Designing a minibinder against an archaeal nucleotidyltransferase domain protein

The target is a nucleotidyltransferase domain protein from Archaea.

Target sequence: MCGYQDYKQILNNFKQLLLGKYKDSLISLVLYGSVARGTAGAESDIDLLIILKDAPAVYYERLEPVIGIELKLRESALETTAPPIFSCIVLSKEEAMENRNIFLDMIDASIILYDKNNFFKNRLKELKNRLLQLGSKKVVLEDKTWYWNLKPDIAPGEVIEL

Starting binder sequence: GRPFSEEEFQDLASFIRELAELARKPIARRKIQVLLEGKFKKMDPKNKERLIEELKDVIDLQEDENGNFWFEVKEQ

In silico complex, binder last:
């Protein structure tokens, strides 16, 4: 099983290329998923959240520069075997101000690789406080997967906003 | 557009080949689509023909008379 220490160098190289490309527009870079948990297998992706000050609305324009950085990493003579696929989610800062379901996956095991002015650190703190307010419970299933029961005492007809 | 160097062409072709071998993963197929939208559509005709030929063992890549393209990843 693999974790952050096994990919530390390629992640740092990715971070540096991302900073070179986006400069002040890069707000946060966050590792999550199985690599962050230390449970990555042979076919696991490297899961990353990228937050940009502004991001193109058109899907291909938003993702193409990030995929170009991944291509540049693979050109490097530093790798003798193909690295895992990078699975990147790219959000604008405005989009990241909403409590998003994917952030729930980052509460217990994520590694913040870059974070301008603690933007995402504070977003996670706010989300944790919201979960406490709701009385949320993390439910771990027999196969070790989990989900969040956001409000165990929810009344019939009640609507929860995360 | 900016002309492709030989190194840039070979690096692009190699990356698409790697992604095609992983195309059971939706993210890999998605990346092929993004790279083709961003680079293949902007290539001159000679490089388009060259890329199609270079990748023909892993991808069936076609372009119509209007410049629209589509691809199918070949089974490995």
């Amino acid at each position: 099983m693999c974790g952050y220490q096994d990919y530390k160098q390629i992640l740092n190289n990715f971070k540096q290329l991302l900073l070179g490309k986006y400069k002040d527009s890069l707000i946060s870079l966050v590792l999550y998923g199985s690599v962050a948990r230390g449970t990555a297998g042979a076919e696991s992706d490297i899961d990353l959240l990228i937050i940009l000050k502004d991001a193109p609305a058109v899907y291909y324009e938003r993702l193409e520069p990030v995929i170009g950085i991944e291509l540049k990493l693979r050109e490097s003579a530093l790798e003798t075997t193909a690295p895992p696929i990078f699975s990147c989610i790219v959000l604008s800062k405005e989009e990241a101000m909403e409590n998003r379901n994917i952030f729930l996956d980052m509460i217990d095991a994520s590694i913040i690789l870059y974070d301008k002015n603690n933007f995402f650190k504070n977003r996670l703190k706010e989300l944790k406080n919201r979960l406490l307010q709701l009385g949320s419970k993390k439910v771990v299933l027999e196969d070790k997967t989990w989900y969040w029961n956001l409000k165990p005492d929810i009344a019939p007809g009640e609507v929860i906003e995360l | 557009g900016r002309p492709f160097s030989e190194e840039e062409f070979q690096d692009l072709a190699s990356f698409i080949r790697e992604l095609a071998e992983l195309a059971r993963k939706p993210i890999a197929r998605r990346k092929i689509q993004v790279l083709l939208e961003g680079k293949f559509k902007k290539m001159d005709p000679k490089n388009k023909e060259r890329l199609i030929e270079e990748l023909k063992d892993v991808i069936d890549l076609q372009e119509d008379e209007n410049g629209n393209f589509w691809f199918e990843v070949k089974e490995q």

All structures and binding outcomes here are computed predictions, not measurements.

The first mutant combines E18I and I27H, and with these substitutions the binder is predicted to hold the target more firmly. Binder position 18 gives up a salt bridge to target R74, and its new isoleucine only grazes R74 and I85. At position 27, histidine keeps the packing against target I85, reaches S87 and hydrogen-bonds to D45. Either change could be responsible, and both enter the working design.

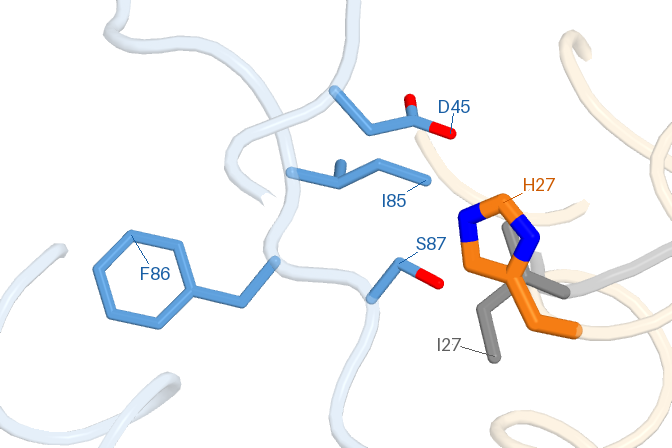
I27H beside target D45, I85, F86 and S87, with the old side chain gray, the new one orange and target residues blue. These views use one predicted model apiece and draw its polar contacts as dashes; the discussion ignores those that don't recur across predictions.

The F15L mutant is expected to bind far less avidly than the working design. F15, on the binder's first helix, lies against target E70, L71 and R74, and with leucine there no reliable binding pose emerges. The smaller side chain probably cannot cover the surface that the ring does.

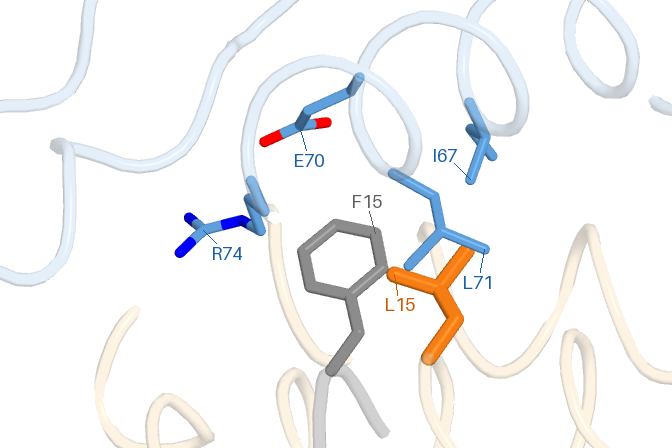
F15L near target I67, E70, L71 and R74.

Carrying E37D and N66K, the design is predicted to be a much weaker binder. It has no convincing placement on the target, although neither original residue, E37 in the second helix or N66 in a loop, makes a steady contact. The contacts do not explain this loss.

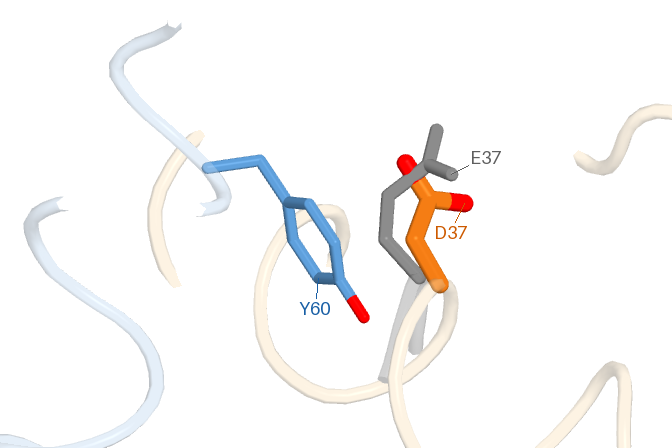
E37D near target Y60, with the mutant overlaid on the earlier design's pose.

F15Y with L19V leaves the binder's modelled hold far looser. Binder F15 rests on the patch around target L71, L19 rests on target I85, and the mutant cannot be docked with confidence. An added hydroxyl or a shorter, beta-branched side chain could each disturb that packing.

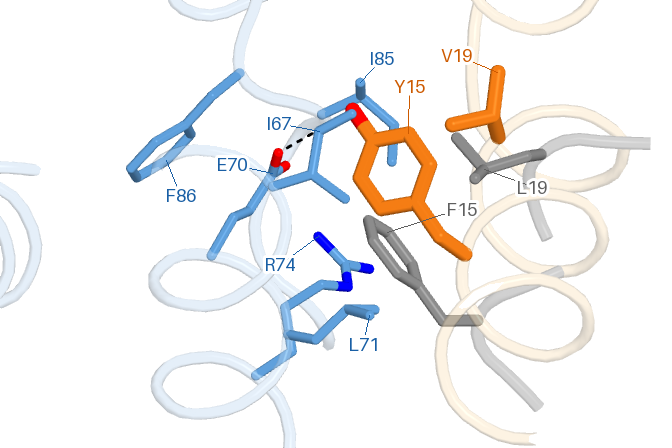
F15Y and L19V with target I67, E70, L71, R74, I85 and F86.

With K31I and L35V, the binder is predicted to grip much less firmly. Its K31 lies along target I67, forms a salt bridge with E70 and hydrogen-bonds to the backbone of F86, while its L35 also touches I67. Isoleucine can make neither polar bond, which may be why the pose becomes uncertain, though the shorter valine could contribute.

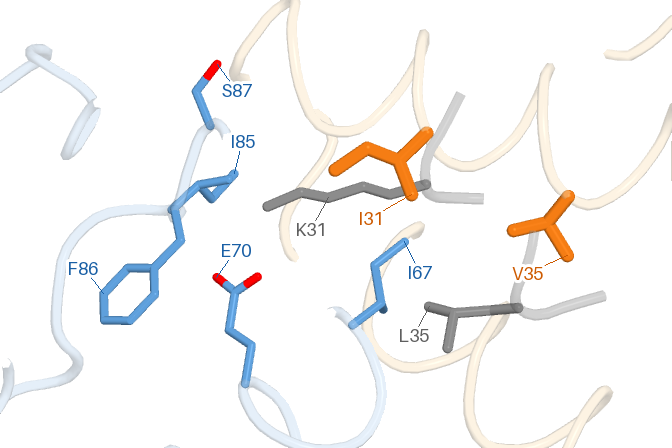
K31I and L35V with target I67, E70, I85, F86 and S87.

The E37S mutant is expected to bind far less avidly than the working design. This substitution alone is enough to lose a dependable pose, even though binder E37 has no lasting contact with the target. Serine suits helices less well than glutamate, so the cause may lie within the binder.

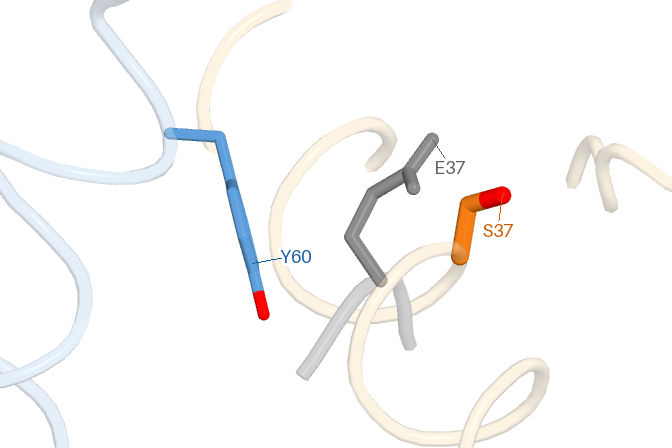
E37S near target Y60, with the mutant placed on the earlier design's pose.

Carrying N47S, the design is predicted to be a stronger binder. Position 47, in the third helix, makes no steady target contact before or after, but the first helix's contacts shift. Binder S14 gains a hydrogen bond to target E75, and binder I18 takes over from D11 in packing against it. Binder F15 trades target E70 and R74 for G68. The effect appears indirect, and S47 joins the working design.

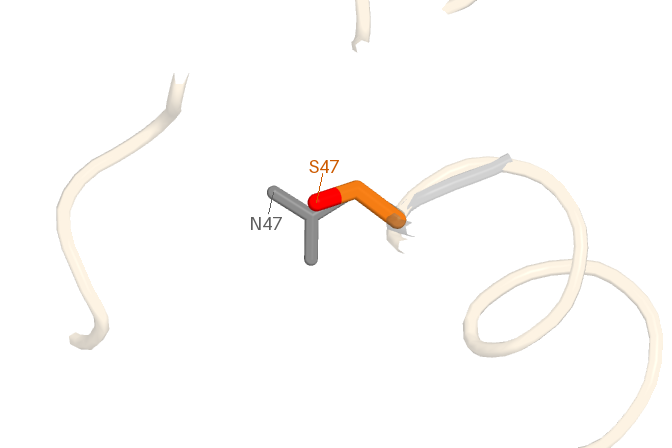
N47S, with the old binder overlaid on the new pose and no target residue close enough to draw.

I18T with A23G leaves the computed hold looser. Binder I18 leans on target E75, whereas threonine only brushes L71 and R74. Binder position 23 has no steady contact either way. Lost packing could be the cause, as could a loop made more flexible by glycine.

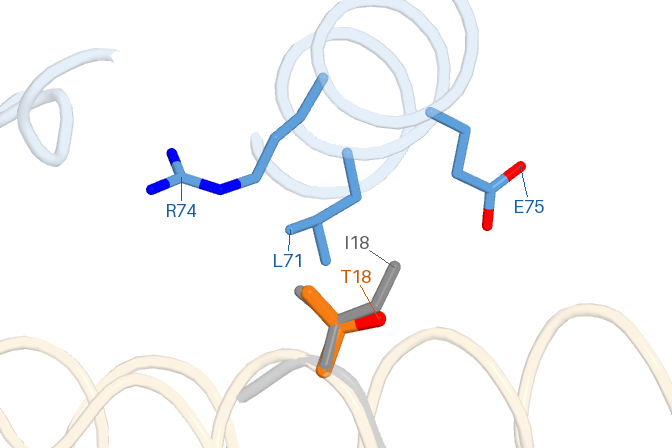
I18T near target L71, R74 and E75.

With Q33N, the binder is predicted to hold the target much less firmly. Its Q33 makes no consistent contact in the working design, yet the mutant finds no trustworthy pose. The contacts offer no explanation, though asparagine is a poor helix former and may unsettle the second helix.

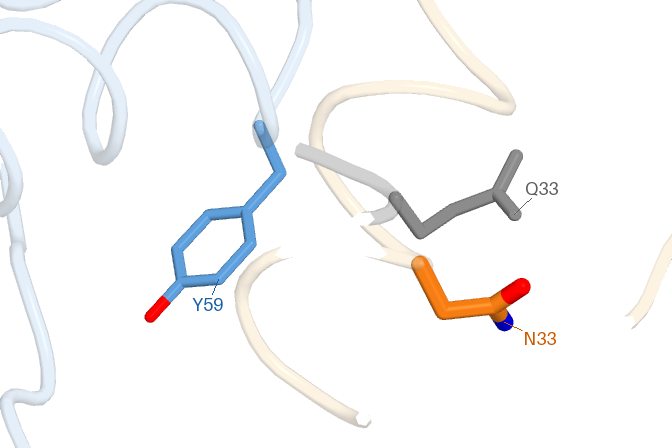
Q33N near target Y59.

The F15Y mutant, now with no accompanying substitution, is expected to bind far less avidly than the working design. Binder F15 sits against target G68 and L71, and adding a hydroxyl is enough to put the whole pose in doubt. Taken with F15L, this suggests a site that needs a broad ring and has little tolerance for a polar tip.

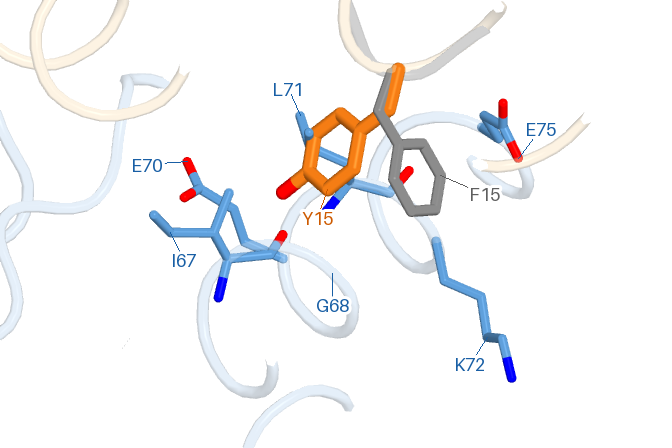
F15Y overlaid on the earlier design's pose, among target I67, G68, E70, L71, K72 and E75.

Carrying H27I, which restores the starting residue, the design is predicted to be a much stronger binder. Histidine at this stage hydrogen-bonds to target D45 and touches S87. Isoleucine gives up the bond and packs against both I85 and S87, so nonpolar contact seems to be worth more here. It also hints that the first mutant's gain came from E18I, although that substitution is never tested alone. The working design takes I27.

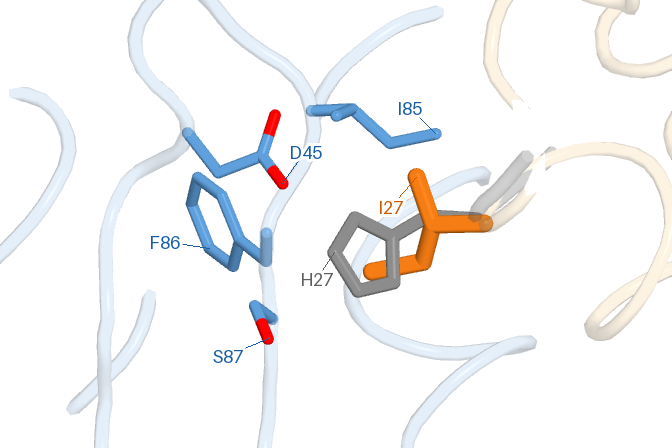
H27I beside target D45, I85, F86 and S87.

E7D leaves the predicted hold about as it was. Binder E7 only skims target K72, and the shorter aspartate makes no steady contact. Binder K25 also loses its packing against target I85, apparently at little cost. The working design keeps E7.

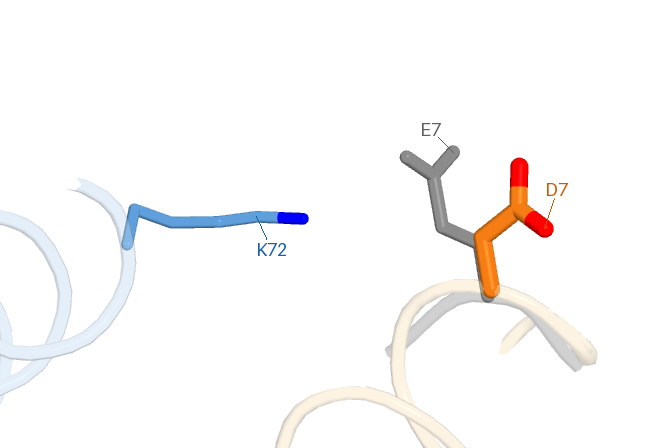
E7D near target K72.

With I27V and K39I, the modelled binder holds the target far less firmly, and its placement becomes unreliable. Valine shortens the side chain that meets target I85 and S87, while K39I removes a lysine that lies against target E64 and forms a salt bridge with it. Either loss could account for the result.

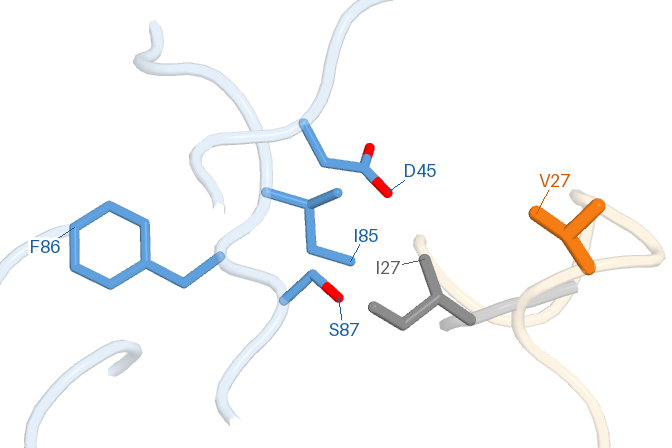
I27V overlaid on the earlier design's pose, with target D45, I85, F86 and S87.

The V34L mutant is expected to bind much less avidly than the working design. Binder V34 nestles among target Y59, Y60, L63, E64 and I67, and leucine keeps all of these but E64. Both side chains are hydrophobic, so shape is the likely problem: the longer leucine may keep the second helix from seating closely.

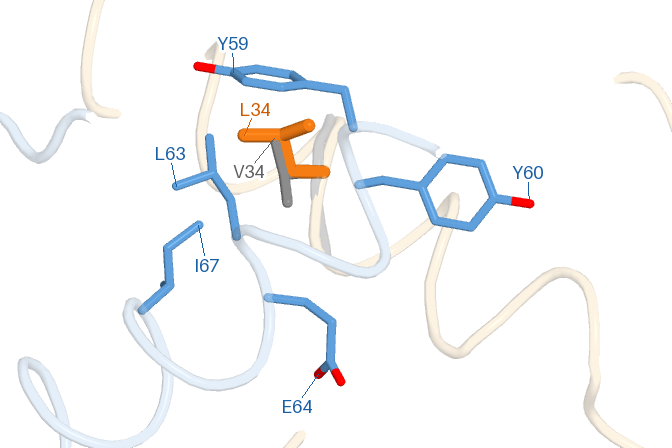
V34L among target Y59, Y60, L63, E64 and I67.

Carrying E37F, the design is predicted to be a far weaker binder. Its E37 now rests against target Y60, and phenylalanine does too, so the contacts leave the drop unexplained. Given the serine and aspartate mutants, this position may depend on glutamate's combination of length, charge and helix preference.

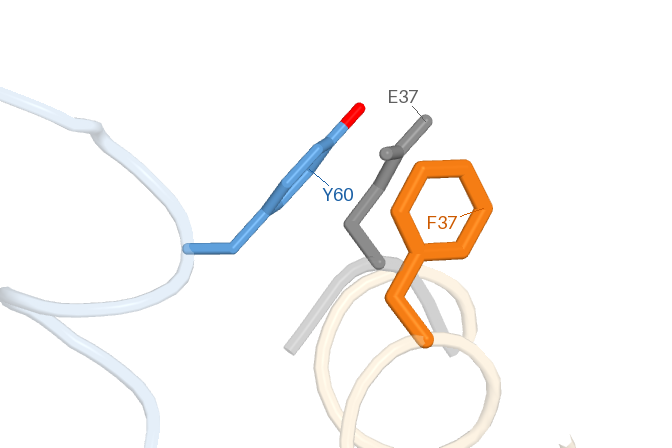
E37F beside target Y60.

L22N leaves the computed hold much looser. Binder L22 makes only glancing contact with target R74 and I85, and asparagine actually packs against I85. Elsewhere on the first helix, however, D11 loses its salt bridge to target K72 and settles against E75, S14 loses its hydrogen bond to E75, and F15 slips from target G68 back to E70 and R74. This largely undoes the shift seen with N47S, suggesting that leucine helps position the helix.

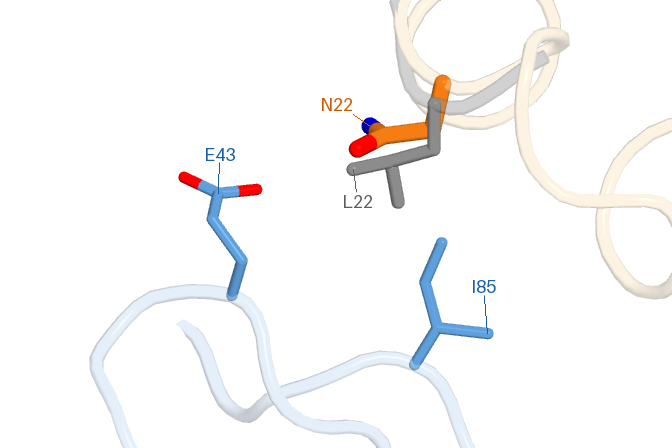
L22N near target E43 and I85, with the old binder overlaid on the new pose.

With S14A and I18A, the binder is predicted to hold the target less firmly. Both original residues engage target E75, S14 through a hydrogen bond and I18 through packing. A14 hardly reaches it and A18 has no steady contact. Weaker contact with E75 is a plausible cause, though the two effects cannot be separated.

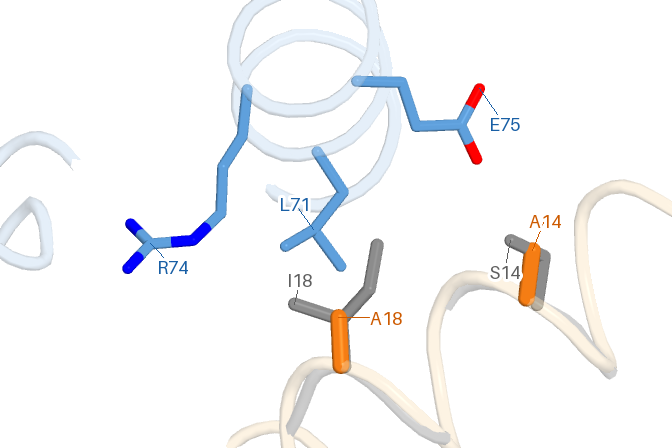
S14A and I18A near target L71, R74 and E75.

The I27A mutant is expected to bind less avidly than the working design. Where isoleucine covers target I85 and S87, alanine just brushes D45 and I85. Binder L22 gains packing against I85, but apparently not enough to compensate. As with histidine, the comparison favors a substantial nonpolar side chain at position 27.

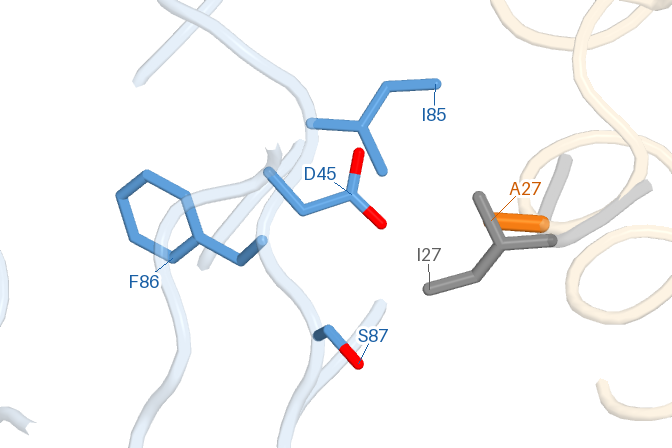
I27A beside target D45, I85, F86 and S87.

Carrying Q33L, the design is predicted to bind about as well as before. Neither side chain makes a lasting target contact. Leucine and glutamate both suit helices, which fits the idea that asparagine's trouble here is structural. The working design keeps Q33.

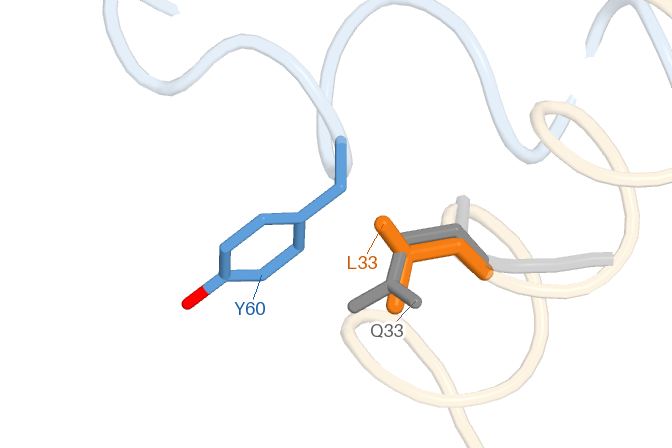
Q33L near target Y60.

The best design overall is the one reached with H27I, which differs from the start only by E18I and N47S. It is predicted to bind far better than the starting binder, and its interface is modelled with confidence.

Final binder sequence: GRPFSEEEFQDLASFIRILAELARKPIARRKIQVLLEGKFKKMDPKSKERLIEELKDVIDLQEDENGNFWFEVKEQ

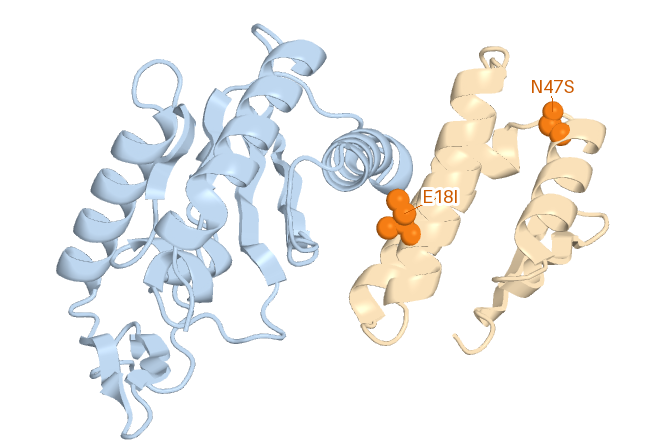
The whole final complex, with the target pale blue, the binder pale orange and the side chains that differ from the start as orange spheres.

Against this target, the predictions favor closely fitted nonpolar side chains at the heart of the interface. The binder does best with phenylalanine at 15 against target G68, L71 and K72, isoleucine at 27 against target I85 and S87, and compact valine at 34 among target Y59, Y60, L63, E64 and I67. Binder I18, L19 and L35 extend the packing to target E75, L71 and I67, respectively, though they are only changed alongside other residues.

Around that core, the modelled interface pairs binder K25, K31, K39 and K42 with the target's acidic D45, E70, E64 and E61, and K25 and K31 also hydrogen-bond to the target backbone. Binder D11 pairs with target K72, and binder S14 bonds to target E75. None of these polar positions is tested alone. The predictions also favor glutamate at binder position 37, leucine at 22, serine at 47 and a helix-friendly residue at 33, for reasons that direct contacts do not settle.

They argue against shrinking the ring at 15 or adding a hydroxyl to it, enlarging 34, putting a small or polar residue at 27, placing asparagine at 22 or 33, and replacing E37. The paired substitutions also suggest caution about trimming I18 or exchanging the binder's interface lysines for nonpolar residues.